Mutating a minibinder against a DUF7674 protein

The target is a DUF7674 domain-containing protein from Gammaproteobacteria.

Target sequence: MISGKEALNEILTLFPQLSEEVEEDEGLLHLQIGTFSHLAQSFIDSGNSGEFSKVCSLFVKLFPSADSDLENALNVSFLEHLDFIDGKCNKSWAYEAMPREMRKAWDEMEEYNAKIHGPR

Starting binder sequence: DVSVGAAEILLHAFEAFLESNKDKNPEKIEKQGRKWHKFFRIFLRAARKKARKMGDEEREQIIEELEEGSIFIQRFFRKLRKYVKRQKKKKK

Modelled complex:
Amino acid sequence: MISGKEALNEILTLFPQLSEEVEEDEGLLHLQIGTFSHLAQSFIDSGNSGEFSKVCSLFVKLFPSADSDLENALNVSFLEHLDFIDGKCNKSWAYEAMPREMRKAWDEMEEYNAKIHGPR
Amino acid sequence: DVSVGAAEILLHAFEAFLESNKDKNPEKIEKQGRKWHKFFRIFLRAARKKARKMGDEEREQIIEELEEGSIFIQRFFRKLRKYVKRQKKKKK
């Protein structure tokens, strides 16, 4: 199993620009993973397919082996925060670029949120 | 309760601010939202630091509340970012 601390070490190795913010949030895993999600969203928004691919590769490494705390954070603080719909810029490239397992996890999280929050 | 309850009260105040200012400059709303987000993160960090000094049962309860507060705050500011993004498109 991969812990939140181990996952954050891998995240910071791949994206060292997050180090200051993640270190300030030590012990607040959901804020730390949220910072990672914001970076991922910036790659989606800017069309940075190369960097987004790195995010996806790391996700599929971490998610299947995540402990329960990390799995929860990757669901509600990472996947839930990814937005692939943009009326002016077609962000569907990022949705289609996700590996099958990651896209399935994202779809399941969106389906769950629709049930909990209702039709609105 | 103290950490989550205080954060929720402040977020409700910020929601009222957004409602009162929804037709105003979206860049100003975004800038103010970033300041509030930073404030809440600092608040959560301070509460986490204090919780580490408590007894095991009290610490565990507060840590669970801090995790819920972190999730709530991030969901709120995700919605704010989406709102601001839509308002910027309307002005252009």

Nothing here was measured: all structures and effects on binding are a model's predictions.

Q: With the starting binder as the baseline, what does glycine in place of Lys85 do?

A: Computed binding goes down sharply. Lys85, in the binder's third helix, forms a salt bridge with target Asp45, whereas the candidate has no reliable binding position. Glycine removes the charge and may also weaken the helix.

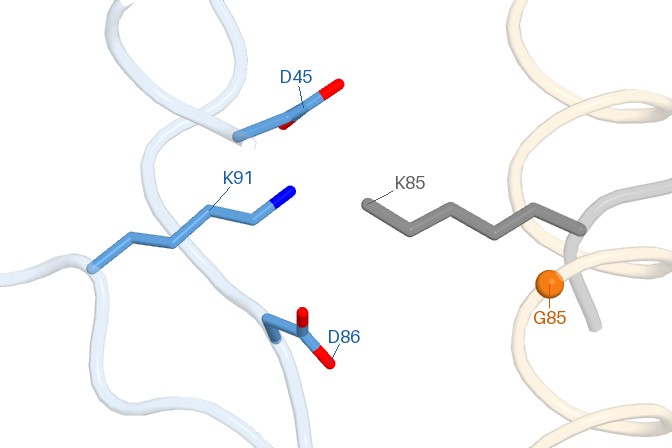
Glycine in place of Lys85, overlaid on the baseline pose near target Asp45, with the old side chain gray, the new residue orange and the target blue. Only one of the repeated predictions is pictured each time, with dashes for its possible hydrogen bonds; only those that persist from model to model count as bonds in the text.

Q: What about glutamine in place of the binder's Glu67?

A: This is predicted to be damaging. Glu67, in the third helix, rests against target His30. Glutamine instead lies against target Leu28 and hydrogen-bonds to the backbone of Leu29. An acid may be the better partner for the histidine.

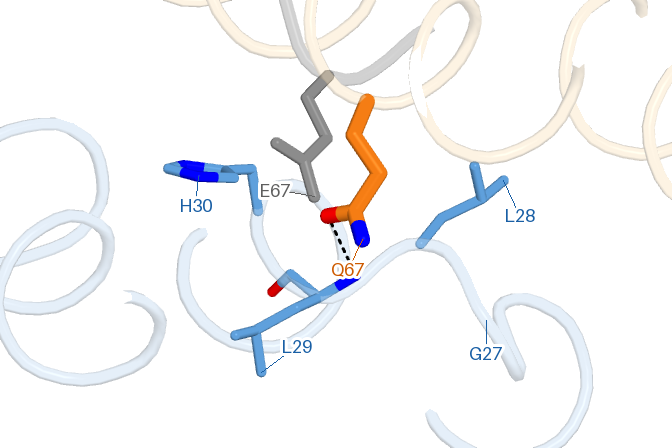
Glutamine in place of Glu67, with target Leu28, Leu29 and His30.

Q: How does arginine in place of the binder's Ser70 fare?

A: It is predicted to diminish binding greatly. Ser70 sits against target Leu31, and with arginine the model finds no convincing complex. A long, charged side chain probably fits poorly against this hydrophobic spot.

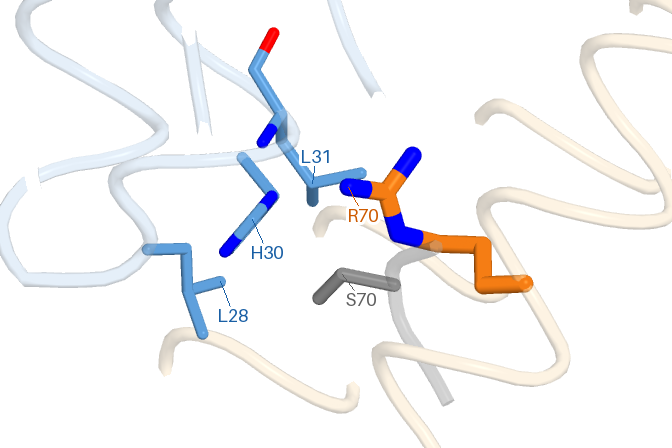
Arginine in place of Ser70, overlaid on the baseline pose near target Leu28, His30 and Leu31.

Q: What follows from valine in place of Arg41, in the binder's second helix?

A: Computed binding goes down. Arg41 forms salt bridges with target Glu21 and Asp25 and leans on Leu31. Valine only grazes Asp25 and Leu31, apparently lacking the reach and charge this acidic patch calls for.

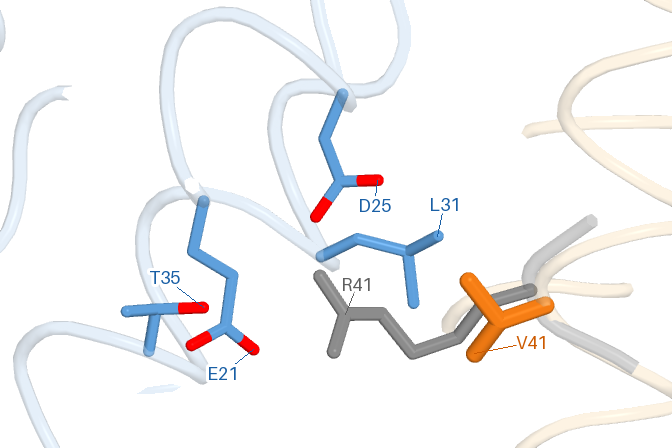
Valine in place of Arg41, with target Glu21, Asp25 and Leu31.

Q: What if the binder has leucine in place of Arg41, threonine in place of Ser70 and histidine in place of Arg81?

A: The combination is predicted to be severely damaging. No dependable complex emerges. Leucine cannot make Arg41's salt bridges, and threonine adds a branch beside target Leu31, while Arg81 only brushes target His38 and His81 to begin with. The blame cannot be assigned to one mutation.

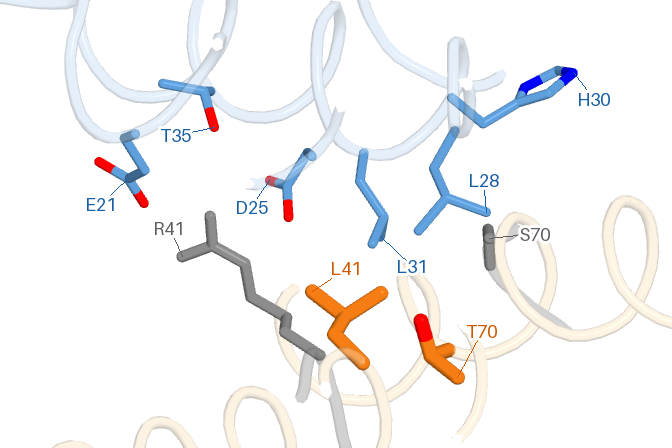
Leucine in place of Arg41 and threonine in place of Ser70, overlaid on the baseline pose near target Glu21, Asp25 and Leu31.

Q: What does glutamine in place of the binder's Ile63 do?

A: It is predicted to boost binding, and the candidate becomes the baseline. Ile63, in the third helix, has no lasting target contact, and glutamine only skims Gly27 in a target loop. So faint a contact does not explain the gain.

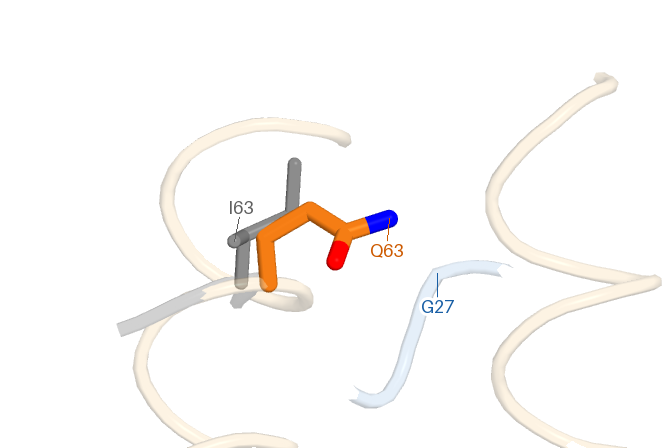
Glutamine in place of Ile63, with target Gly27.

Q: How does histidine in place of the binder's Arg41 compare with this baseline?

A: Computed binding goes down. Arginine here pairs with target Glu21 and Asp25 and hydrogen-bonds to Thr35. Histidine hydrogen-bonds to Asp25 and touches Leu31, but makes no salt bridge. Together with valine, this suggests that the site favors a long, positive side chain.

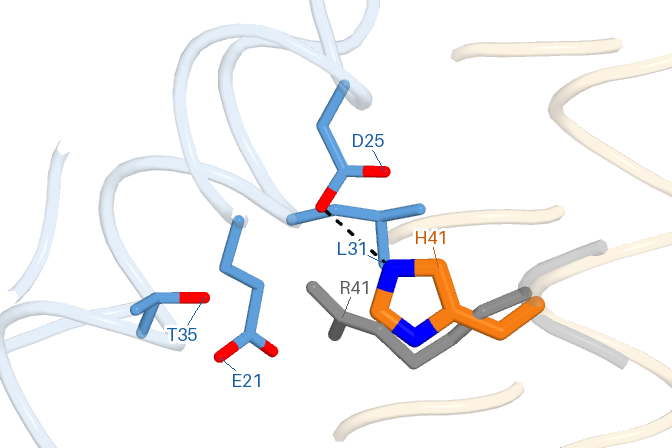
Histidine in place of Arg41, with target Glu21, Asp25, Leu31 and Thr35.

Q: What happens with isoleucine in place of the binder's Arg48, tyrosine in place of Arg78 and phenylalanine in place of Arg81?

A: The set is predicted to be tolerated, with no clear gain, so the baseline stays. Isoleucine keeps contact with target Leu28 but loses Glu26 and Gly27. Tyrosine trades a hydrogen bond to the backbone of target Glu80 for one to Gly34, and escapes arginine's closeness to the like-charged target Arg120. Phenylalanine gives up target His38, which the tyrosine now touches. Losses and gains may cancel.

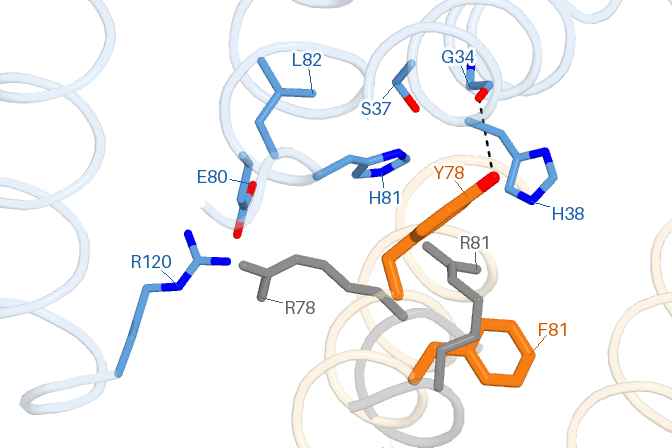
Tyrosine in place of Arg78 and phenylalanine in place of Arg81, with target Gly34, His38, Glu80 and His81.

Q: What is the effect of valine in place of the binder's Arg75?

A: Computed binding goes down steeply. Arg75, in the third helix, forms a salt bridge with target Glu80, while valine hardly reaches Val76 or Glu80. The binder's Arg78 also loses its hydrogen bond to the Glu80 backbone, and its Leu66 leaves target Leu28. The charge pair seems to help seat the whole helix.

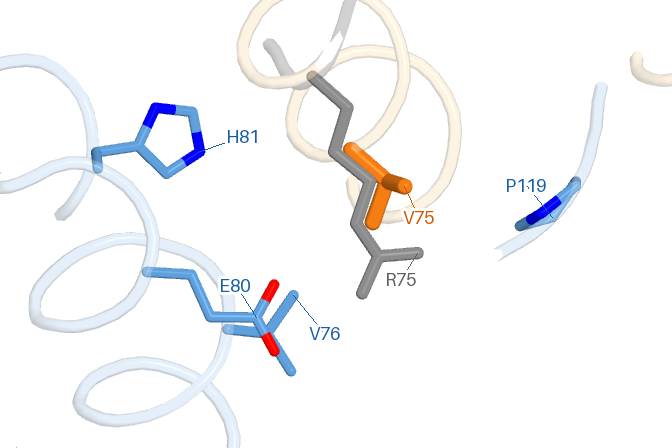
Valine in place of Arg75, with target Val76 and Glu80.

Q: And leucine in place of the neighboring Gln74?

A: This mutation is predicted to be advantageous and joins the baseline. In the preceding baseline, Gln74 simply rests on target Leu31, without the hydrogen bonds it makes in the starting design. Leucine nestles against target His30, Leu31 and Gly34. A hydrophobic side chain probably fills the space over the glycine better.

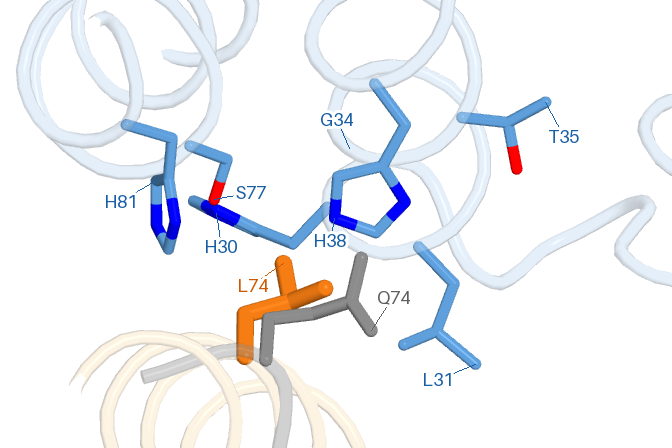
Leucine in place of Gln74, with target His30, Leu31 and Gly34.

Q: What comes of glutamate in place of the binder's Arg48, histidine in place of Leu66 and glutamate in place of Leu74?

A: Together they are predicted to diminish binding. Glu48 loses arginine's hydrogen bond to the backbone of target Glu26, His66 has little of leucine's contact with target Leu28, and Glu74 retains only target Leu31. The binder's Arg52 gains a salt bridge with Glu26. Poorer hydrophobic packing is a plausible cause of the decline, though no mutation is isolated.

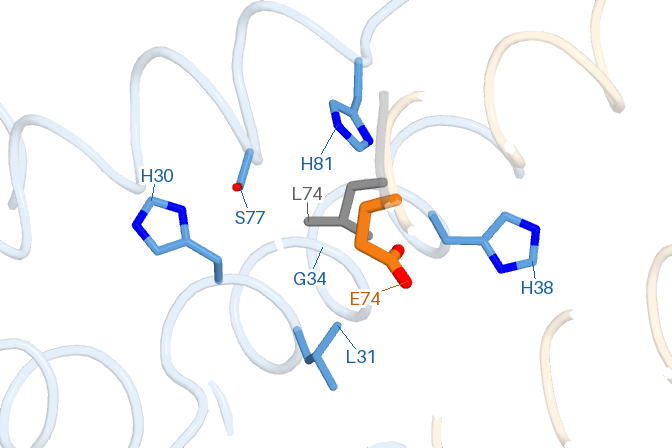
Glutamate in place of Leu74, with target His30, Leu31 and Gly34.

Q: How does tyrosine in place of the binder's Ser70 fare?

A: Computed binding goes down by a wide margin. Serine fits against target Leu31, but tyrosine leaves the binder with no settled position. Since arginine has the same effect despite different chemistry, bulk is the likely problem.

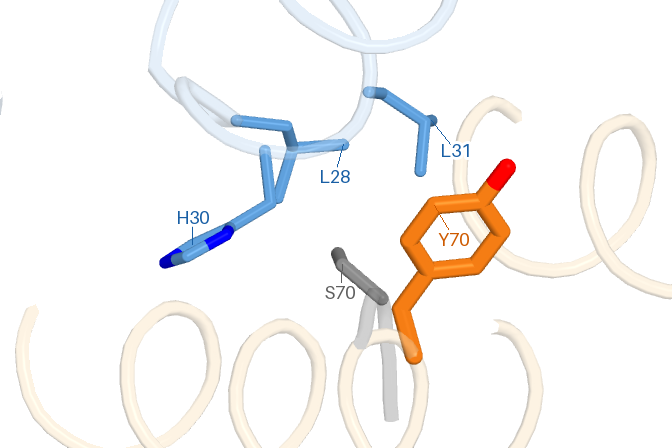
Tyrosine in place of Ser70, overlaid on the baseline pose near target Leu28, His30 and Leu31.

Q: What does lysine in place of the binder's Arg52 do?

A: It is predicted to be neutral and is not carried forward. Arg52, in the second helix, just brushes target Glu26, whereas lysine forms a salt bridge with it. Such a pair may be worth little if water competes for both charges.

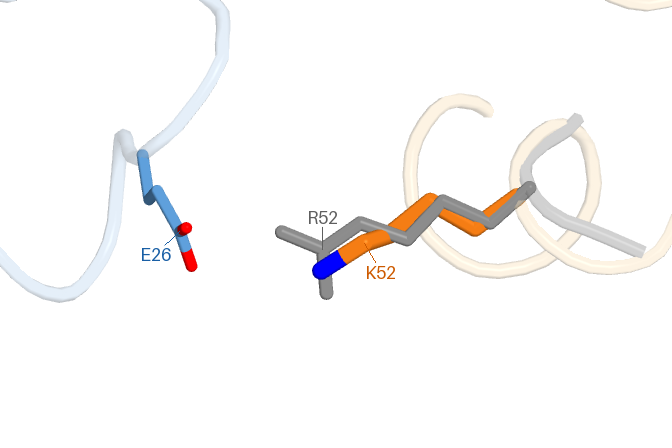
Lysine in place of Arg52, with target Glu26.

Q: What if the binder carries glutamine in place of Leu66, glutamine in place of Glu67 and valine in place of Arg78?

A: This candidate is predicted to diminish binding markedly. Gln66 largely loses target Leu28, Gln67 touches target His30 without glutamate's hydrogen bond, and Val78 touches target His81 but drops the bond to the Glu80 backbone. The binder's Leu74 also slips off target Gly34. Gln67 was unfavorable alone in an earlier baseline, but the shares here are unknown.

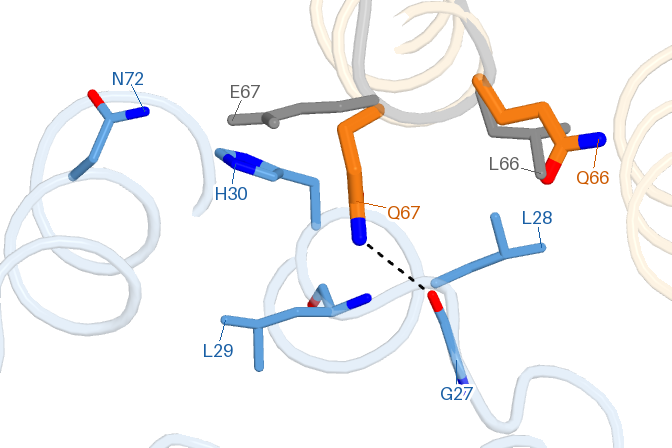
Glutamine in place of both Leu66 and Glu67, with target Leu28 and His30.

Q: What about asparagine in place of the binder's Arg78?

A: The mutation is predicted to be tolerated, leaving binding about level and the baseline unchanged. Arginine hydrogen-bonds to the backbone of target Glu80, asparagine bonds to target His81 instead, and both lie against that histidine. The binder's Lys85 also gains a salt bridge with target Asp45. Positive charge appears dispensable at position 78.

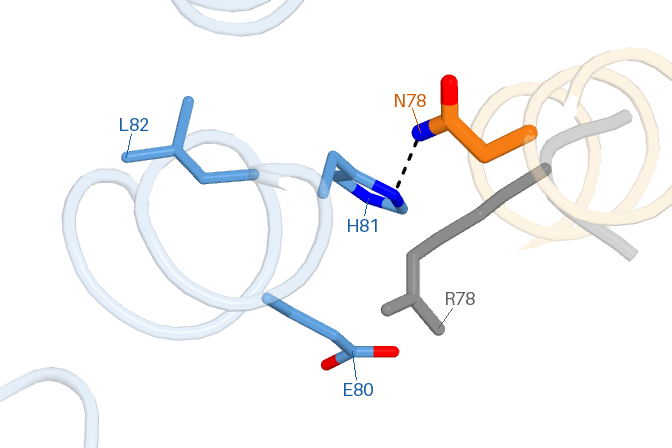
Asparagine in place of Arg78, with target Glu80 and His81.

Q: What results from glutamate in place of the binder's Lys28, histidine in place of Arg48 and aspartate in place of Glu67?

A: Computed binding goes up, and all three mutations enter the baseline. Binder position 28 has no stable target contact before or after. His48 keeps the hydrogen bond to the backbone of target Glu26 and lies on Gly27 rather than Leu28. Asp67 stays against target His30, though without a hydrogen bond. The binder's Gln63 now bonds to the Gly27 backbone, and its Leu44 shifts from target Leu31 to Leu28. Shorter side chains may let this loop settle closer, but no single mutation can be credited.

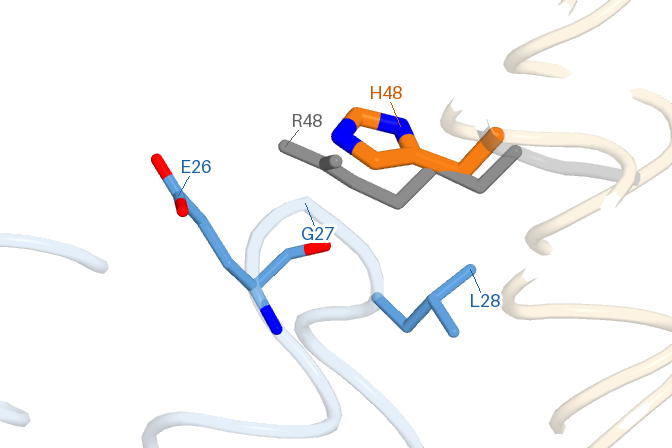
Histidine in place of Arg48, with target Glu26, Gly27 and Leu28.

This candidate is the best overall, predicted to bind far better than the starting design, with a confidently modelled interface. It carries Glu28, His48, Gln63, Asp67 and Leu74.

Final binder sequence: DVSVGAAEILLHAFEAFLESNKDKNPEEIEKQGRKWHKFFRIFLRAAHKKARKMGDEEREQIQEELDEGSIFILRFFRKLRKYVKRQKKKKK

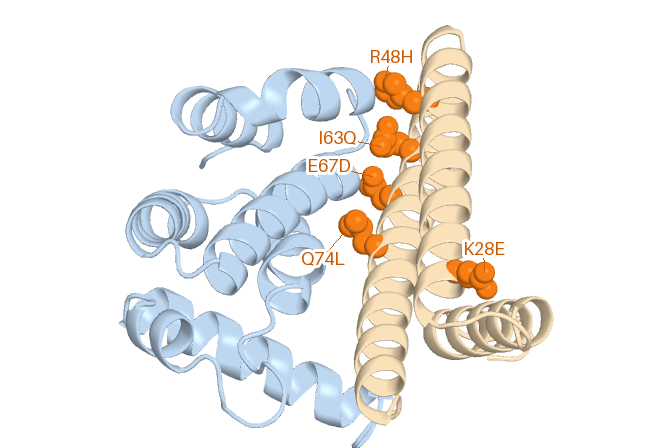
The whole final complex, with the target pale blue, the binder pale orange and the mutated side chains as orange spheres.

For this target, the predictions favor a hydrophobic center flanked by positive charges. In the center, binder Leu74 covers target His30, Leu31, Gly34 and Ser77, supported by Ile71 and Ile73, while binder Leu44 and Leu66 meet target Leu28. Binder position 70, against target Leu31, does best as a small serine.

On the flanks, binder Arg41 pairs with target Glu21 and Asp25, and binder Arg75 with target Glu80. Binder Arg45 pairs with target Glu24 and Asp25, though it is never mutated. An acid at binder position 67 appears to suit target His30, and polar side chains at 48 and 63 bond to the backbone of the target's Glu26–Gly27 loop. Binder positions 52 and 78 allow some variation.

The predictions argue against bulk at binder position 70, short neutral side chains at 41 or 75, glutamine at 67 and glycine at 85. Less certainly, they also disfavor replacing the leucines at 66 and 74 with polar residues.